The binder covers a surface of short helices and long loops on a tail fiber protein from Cyanophyceae. One side of this surface offers nonpolar side chains beside an arginine, and the other is a glycine-rich loop with backbone groups available for hydrogen bonding.

Target: MTQETETNLETTALPVIQGVPIGTILPYGGDVYASSVRVSLANQGWLVCDGEQYDVTDYPDLSQVIGFFFGGNLRNQFNVPDLRGMFLRGVDGGAGKDPDAKSRVALVNGGNTGDNVGSYQQDEFKTHNHKIMLWPRSFRGADGDDKPYDNQGSVDGSTSDSGGNETRPKNIYVNYIIKAKNV

Starting binder: SIVALVMVRGALQLVTGDGPEDYQKEMKKAYIEELVEAKKDGDFDDVDEEDVDEFIEDLKNVDLDEDDFEKLLEKAKKIIEKFLKKVKEAEEQ

Backbone model:
């Protein structure tokens, strides 16, 4: 910190300048695919959480906070999280609320697994079953003869498909941004 | 360099974290390979070569599936934190 910088801080009340911690992820209601919006966010120290890869030398503070949690080349390039189409979940941290925490996988090569920031878990139905009764078929020939059905055991069946492409609650889209620099 | 800091912090995360054993072993191998290449490329030139070599060798010897995991974890934390301090001191010069 230069002497001039310290002098400026002493002459102004600056708690607002500190902002939120590097690595903070926030929902953002703007259209991040408008180039003016994306440039404005970058000028304010925010990157869009779209999985983009960045050089650690361009974002030294962010790279030190998130490292390769969300992927990277394990050397000089790291990824921001790709949160497009994702729900966020708090790290279990041994609380036992995610029974599959240790089996979580890396979404992107080089990223975290298990009970760690950055790990991925696909949707799933909780275990369930339903009892049904299926009746064996018997067959009577066209001429009135009773012919035993070749397979007189139980008959396996399946229902018509139900549901859509994924399990999800009602939701509203926002974008996600991550604090990458202090400005 | 900042590359060195991020790599060393990534290795610390690997050693102190959990996850599927096969993936952890592959990531350890990948980190060691990248550390060797980064040393050759000069990303650790501001740190004594002996310290870098010692760190790489210590990382190779951390066994992520041993029964004494807590003892191994504490040893690995000490090694990595000591080396991270050296890298930070070199960055400040």
């Amino acid at each position: 910190m230069t002497q001039e910088t310290e002098t400026n801080l002493e002459t102004t009340a600056l708690p607002v300048i500190q902002g939120v911690p590097i690595g903070t992820i926030l929902p953002y209601g703007g259209d991040v695919y408008a180039s003016s919006v994306r440039v404005s966010l970058a000028n304010q120290g925010w990157l869009v959480c779209d999985g983009e890869q960045y050089d650690v030398t361009d974002y030294p503070d962010l790279s030190q906070v998130i490292g390769f949690f969300f992927g990277g080349n394990l050397r000089n390039q790291f990824n921001v999280p790709d949160l497009r189409g994702m729900f966020l979940r708090g790290v279990d941290g041994g609380a036992g609320k995610d029974p599959d925490a240790k089996s979580r996988v890396a979404l992107v090569n080089g990223g975290n697994t298990g009970d760690n920031v950055g790990s991925y878990q696909q949707d799933e139905f909780k275990t369930h079953n339903h009892k049904i009764m299926l009746w064996p078929r018997s067959f009577r020939g066209a001429d009135g003869d009773d012919k035993p059905y070749d397979n007189q055991g139980s008959v396996d069946g399946s229902t018509s498909d139900s549901g859509g492409n994924e399990t999800r609650p009602k939701n509203i889209y926002v974008n996600y941004i991550i604090k990458a620099k202090n400005v | 360099s900042i590359v060195a800091l991020v790599m060393v912090r990534g290795a610390l995360q690997l050693v102190t974290g959990d996850g599927p054993e096969d993936y952890q072993k592959e990531m350890k191998k990948a980190y060691i390979e990248e550390l060797v290449e980064a040393k050759k490329d000069g990303d650790f030139d501001d740190v004594d070569e002996e310290d870098v070599d010692e760190f790489i060798e210590d990382l190779k010897n951390v066994d992520l599936d041993e029964d004494d995991f807590e003892k191994l974890l504490e040893k690995a934390k000490k090694i990595i934190e000591k080396f991270l301090k050296k890298v930070k001191e070199a960055e400040e010069q």

All structures and binding changes described here are computational predictions, and none has been checked by experiment.

The binder's first helix lays Ile2, Val3 and Val6 across a patch that includes target Val56, Phe68 and Asn76. Binder Asp18, Pro20 and Tyr23 meet the glycine-rich loop, while Asp41 and Asp43 pair with target Arg75. Each variant is built from, and compared with, the best design so far, called the parent.

## Variant 1: positions 7, 19 and 34

Met7 to Gln, Gly19 to Ile and Glu34 to Leu are together predicted to be severely damaging. In the parent, Met7 rests against target Arg75, while Gly19 and Glu34 only graze the target. The variant cannot be placed reliably, so its contacts offer no explanation.

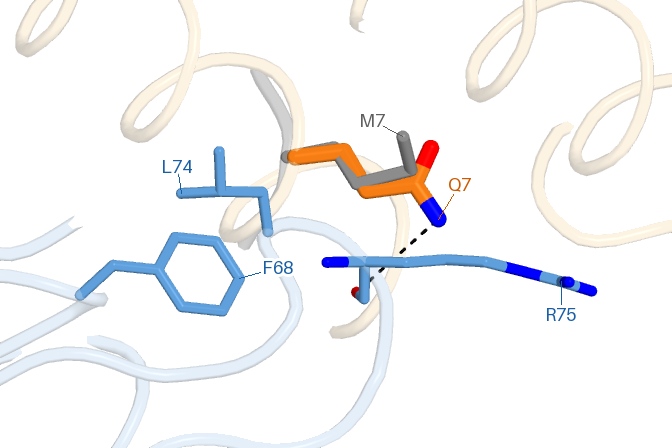
Met7 to Gln, with the old side chain in gray, the new one in orange, and target Phe68, Leu74 and Arg75 in blue. Only one of the repeated predictions is pictured each time, with dashes for its possible hydrogen bonds; the text goes by what most predictions agree on, which may be fewer bonds.

## Variant 2: position 53

Asp53 to Glu is predicted to be tolerated, without a gain. This third-helix position makes no lasting target contact with either side chain, and the charge is preserved.

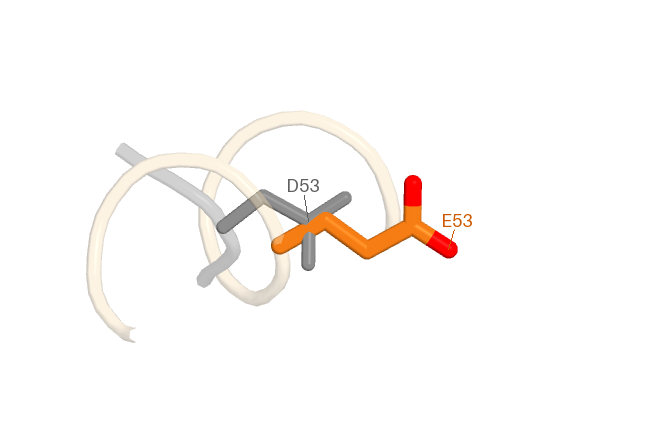
Asp53 to Glu, with no target residue near enough to show.

## Variant 3: position 3

Changing Val3 to Tyr is expected to reduce affinity greatly. Valine sits against target Arg75 and Asn76, whereas tyrosine meets Val56, Thr57 and Asn76. Nearby, binder Ile2 loses target Val56 and binder Val6 loses Ser63. The large ring may displace the start of the helix, at a cost that new contacts farther along do not repay.

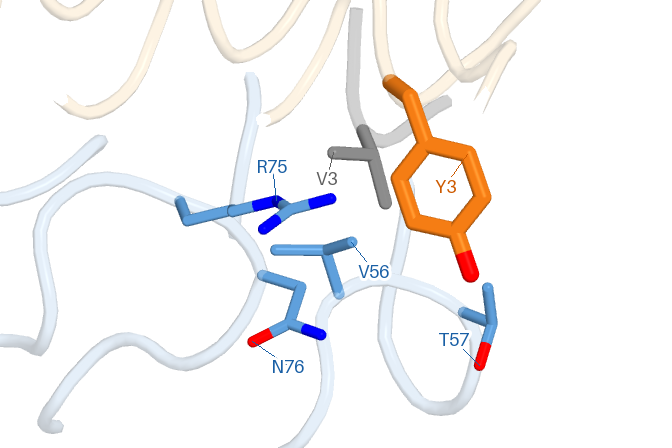
Val3 to Tyr beside target Val56, Thr57, Arg75 and Asn76.

## Variant 4: positions 27, 31 and 34

With Met27 to Val, Tyr31 to Asp and Glu34 to Asp, the design ranks far lower. In the parent's second helix, Met27 and Tyr31 both cover target Leu74. No dependable bound arrangement emerges for the variant. Shorter or charged side chains plausibly suit that leucine poorly, although no substitution is isolated.

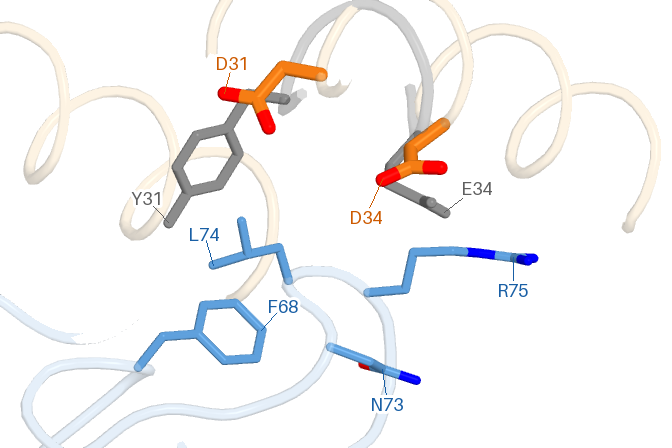
Glu34 to Asp and Tyr31 to Asp near target Phe68, Asn73, Leu74 and Arg75.

## Variant 5: positions 23 and 43

Tyr23 to Leu with Asp43 to Asn is predicted to be damaging. Tyrosine lies against target Ala106 and Thr113 and hydrogen-bonds to the backbone of Gly110 and Gly111; leucine maintains none of this. At position 43, the salt bridge to target Arg75 becomes a hydrogen bond from a neutral amide. Either loss could contribute.

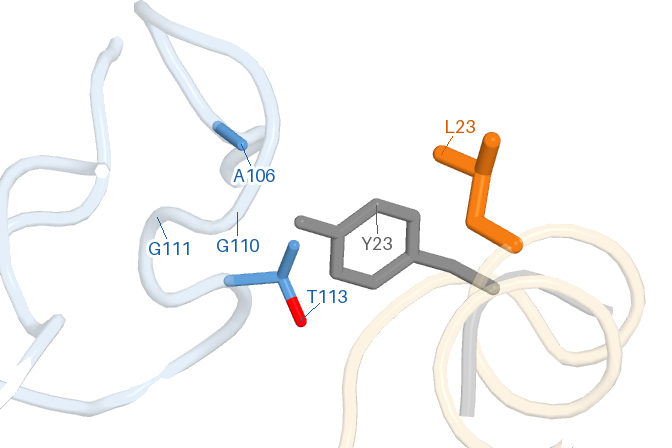
Tyr23 to Leu beside target Ala106, Gly110, Gly111 and Thr113.

## Variant 6: positions 6, 13 and 41

Val6 to Ala, Gln13 to Asn and Asp41 to Glu leave the ranking about level. Ala6 keeps target Val56 but gives up Ser63 and Phe68. Asn13 keeps target Phe69 without the hydrogen bond to Asn112, and Glu41 touches Arg75 without a salt bridge. New contacts, from binder Leu5 to target Gln64 and from binder Ala38 to Arg75, may compensate.

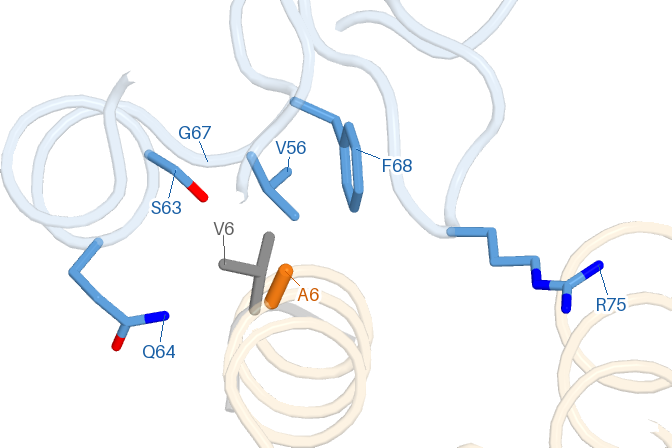
Val6 to Ala facing target Val56, Ser63, Gln64 and Phe68.

## Variant 7: position 6

Val6 to Asp ranks far lower than the parent. Valine contacts target Val56, Ser63 and Phe68, but the aspartate variant has no trustworthy placement. A likely reason is the cost of stripping water from a carboxylate to set it against a largely nonpolar patch, a cost alanine would not incur.

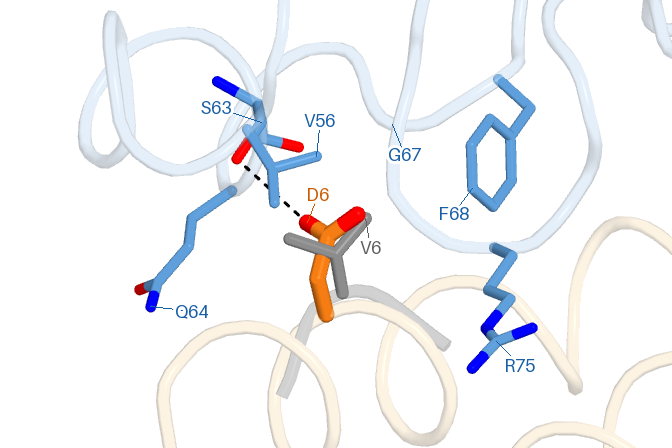
Val6 to Asp facing target Val56, Ser63, Gln64 and Phe68.

## Variant 8: positions 18 and 43

A large reduction in affinity is expected from Asp18 to Lys with Asp43 to Trp. Asp18 hydrogen-bonds to target Asn116 and the backbone of Asp115, whereas Lys18 lies against the like-charged target Lys102. Trp43 touches target Arg75 but cannot form aspartate's salt bridge. Both loop positions lose a negative charge near a positive one, which may explain the result.

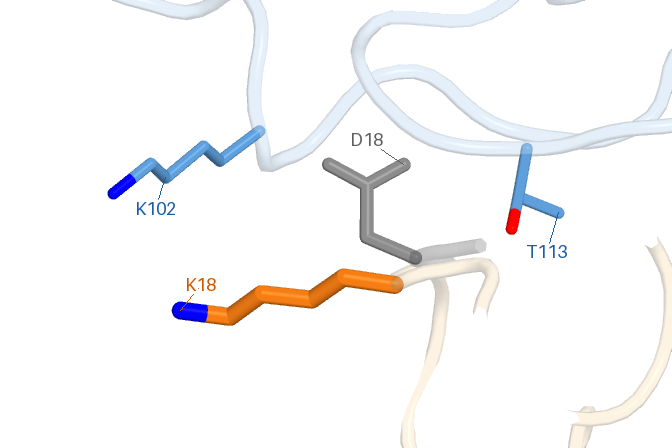
Asp18 to Lys near target Lys102 and Thr113, with the old binder overlaid on the new pose.

## Variant 9: positions 13 and 41

Gln13 to Tyr with Asp41 to Glu is predicted to be tolerated, and the starting design remains the parent. Tyr13 preserves contact with target Phe69 but loses the hydrogen bond to Asn112. Glu41, longer than aspartate but equally charged, retains the salt bridge to target Arg75.

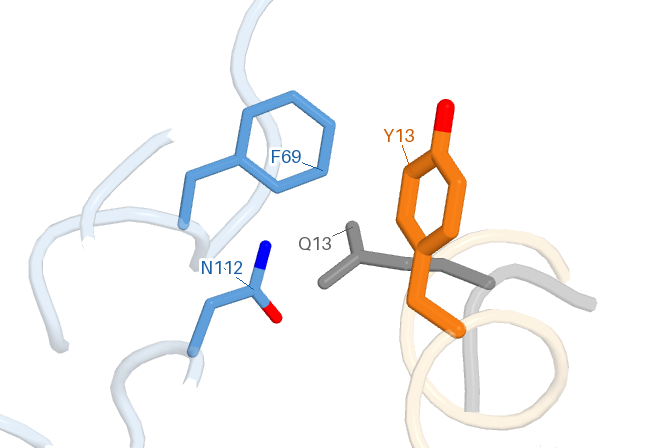
Gln13 to Tyr beside target Phe69 and Asn112.

## Variant 10: positions 3, 20 and 30

The combination of Val3 to Ile, Pro20 to Leu and Ala30 to Glu is predicted to be advantageous, and becomes the parent. Ile3, a modest enlargement, keeps target Asn76 and trades Arg75 for Thr57. Leu20 only brushes target Val105 and Thr113, where proline rested on Thr113. Glu30 reaches target Asn109 with a hydrogen bond, whereas alanine merely grazed Leu74. The gain cannot be assigned to any one of these.

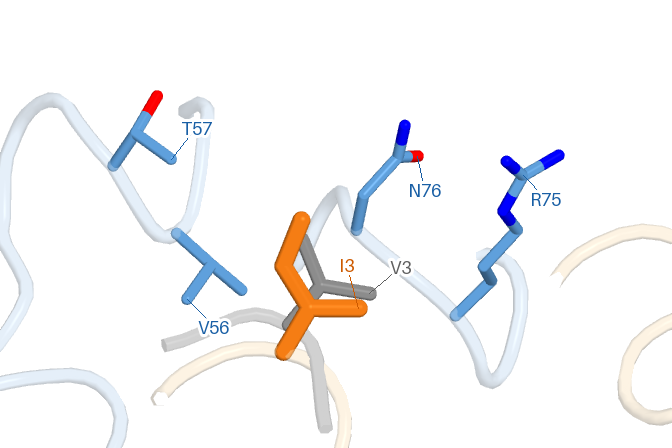
Val3 to Ile among target Val56, Thr57, Arg75 and Asn76.

## Variant 11: positions 9 and 13

Arg9 to Gln and Gln13 to Asn together are expected to enhance affinity, and both are carried forward. Position 9 loses its hydrogen bond to target Gln64. The shorter Asn13 retains target Phe69 and the hydrogen bond to Asn112, but releases Phe68 and Gly110. Elsewhere, binder Val6 gains target Gln64, and the backbone of binder Asp18 bonds to Asn116. These mixed changes do not clearly explain the improvement.

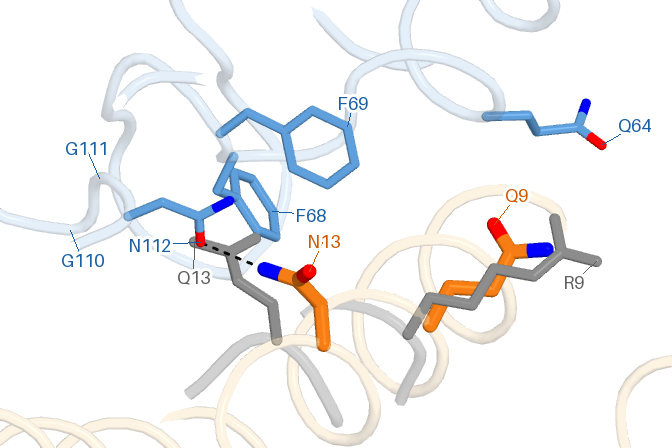
Gln13 to Asn and Arg9 to Gln near target Gln64, Phe68, Phe69 and Asn112.

## Variant 12: positions 5 and 41

Leu5 to His with Asp41 to Glu is predicted to be highly damaging. His5 largely loses leucine's contact with target Gln64. Glu41 scarcely reaches target Arg75, and neither it nor binder Asp43 keeps a salt bridge there, although binder Glu34 gains one. Glu41 was tolerated in earlier combinations, so the histidine or the changed parent may be responsible.

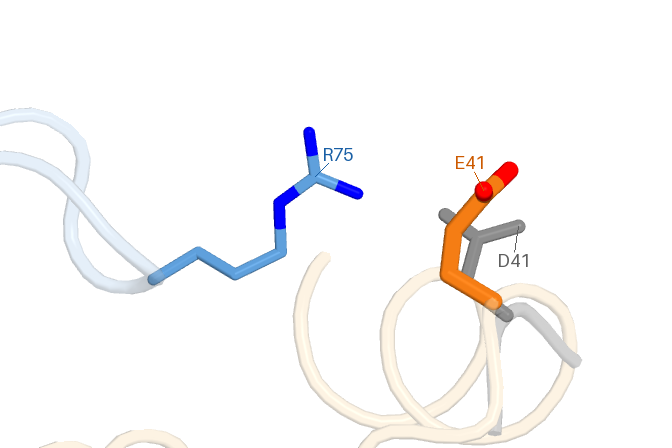
Asp41 to Glu beside target Arg75.

## Variant 13: position 28

Lys28 to Tyr ranks higher and is adopted into the parent. Neither side chain holds a persistent target contact from this second-helix position, so the interface does not explain the gain. An effect on the binder's own fold is possible.

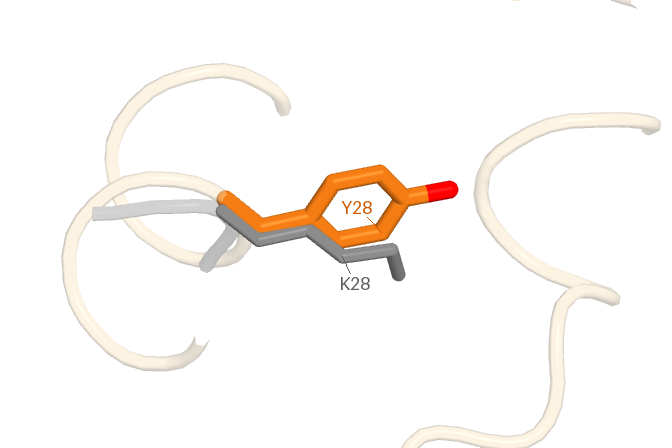
Lys28 to Tyr, with no target residue close enough to draw.

## Variant 14: positions 27 and 38

Met27 to Leu with Ala38 to Gly ranks about level with the parent, which is retained. Leu27 settles against target Gly110, which methionine only skimmed, while Gly38 loses most of alanine's contact with target Arg75. Binder Asp43 also loses its salt bridge, suggesting that this pairing is not always essential.

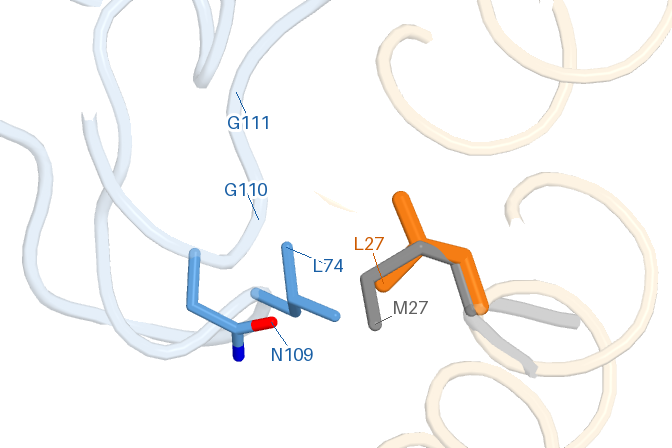
Met27 to Leu near target Leu74, Asn109, Gly110 and Gly111.

## Variant 15: position 23

Tyr23 to His is expected to reduce affinity. Histidine keeps target Thr113 and the hydrogen bond to the Gly111 backbone, but loses Ala106 and the bond to Gly110. Binder Asn13 also loses its bond to target Asn112. Tyrosine's larger ring and terminal hydroxyl appear to span this loop better, a reading that also fits the leucine variant.

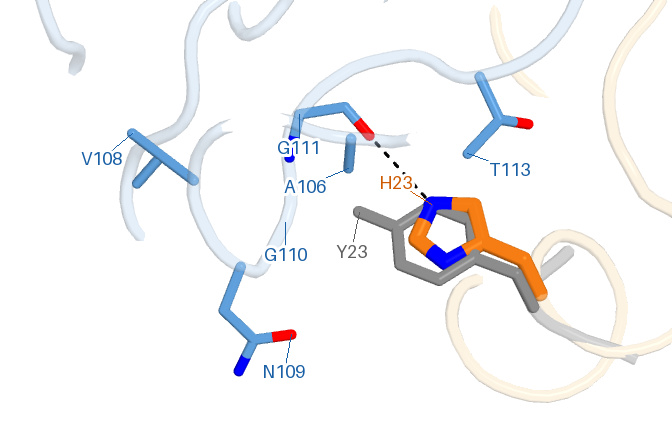
Tyr23 to His against target Ala106, Gly110, Gly111 and Thr113.

## The resulting design and the target's preferences

Variant 13 is the best overall and ranks far higher than the start. It carries Val3 to Ile, Arg9 to Gln, Gln13 to Asn, Pro20 to Leu, Lys28 to Tyr and Ala30 to Glu.

Final binder: SIIALVMVQGALNLVTGDGLEDYQKEMYKEYIEELVEAKKDGDFDDVDEEDVDEFIEDLKNVDLDEDDFEKLLEKAKKIIEKFLKKVKEAEEQ

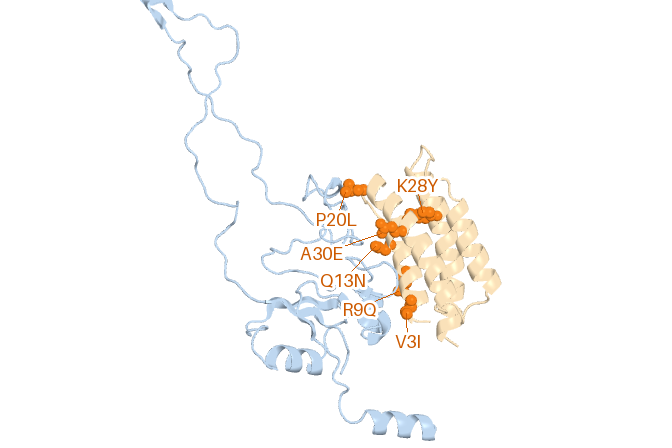
The final complex, with the target in pale blue, the binder in pale orange, and side chains that differ from the start as orange spheres.

The predictions favor aliphatic side chains at binder positions 2, 3, 5 and 6, covering the patch around target Val56, Gln64 and Phe68. At the glycine-rich loop they favor binder Tyr23, supported by Leu20 and by Asp18, which pairs with target Lys102 in the final model. Around target Arg75, the preferred design combines packing from binder Met7 and Ala38 with negative charges at 41 and 43. Position 13 accepts several side chains that reach target Phe69, with asparagine in the best design, and tyrosine is favored at 28 for reasons the contacts leave open.

The clearest things to avoid are a bulky ring like tyrosine at 3, a negative charge at 6 and a shorter replacement for tyrosine at 23. Less certainly, because the substitutions came in groups, the predictions also argue against removing the acids at 18 and 43 or trimming the second helix's nonpolar face at 27 and 31.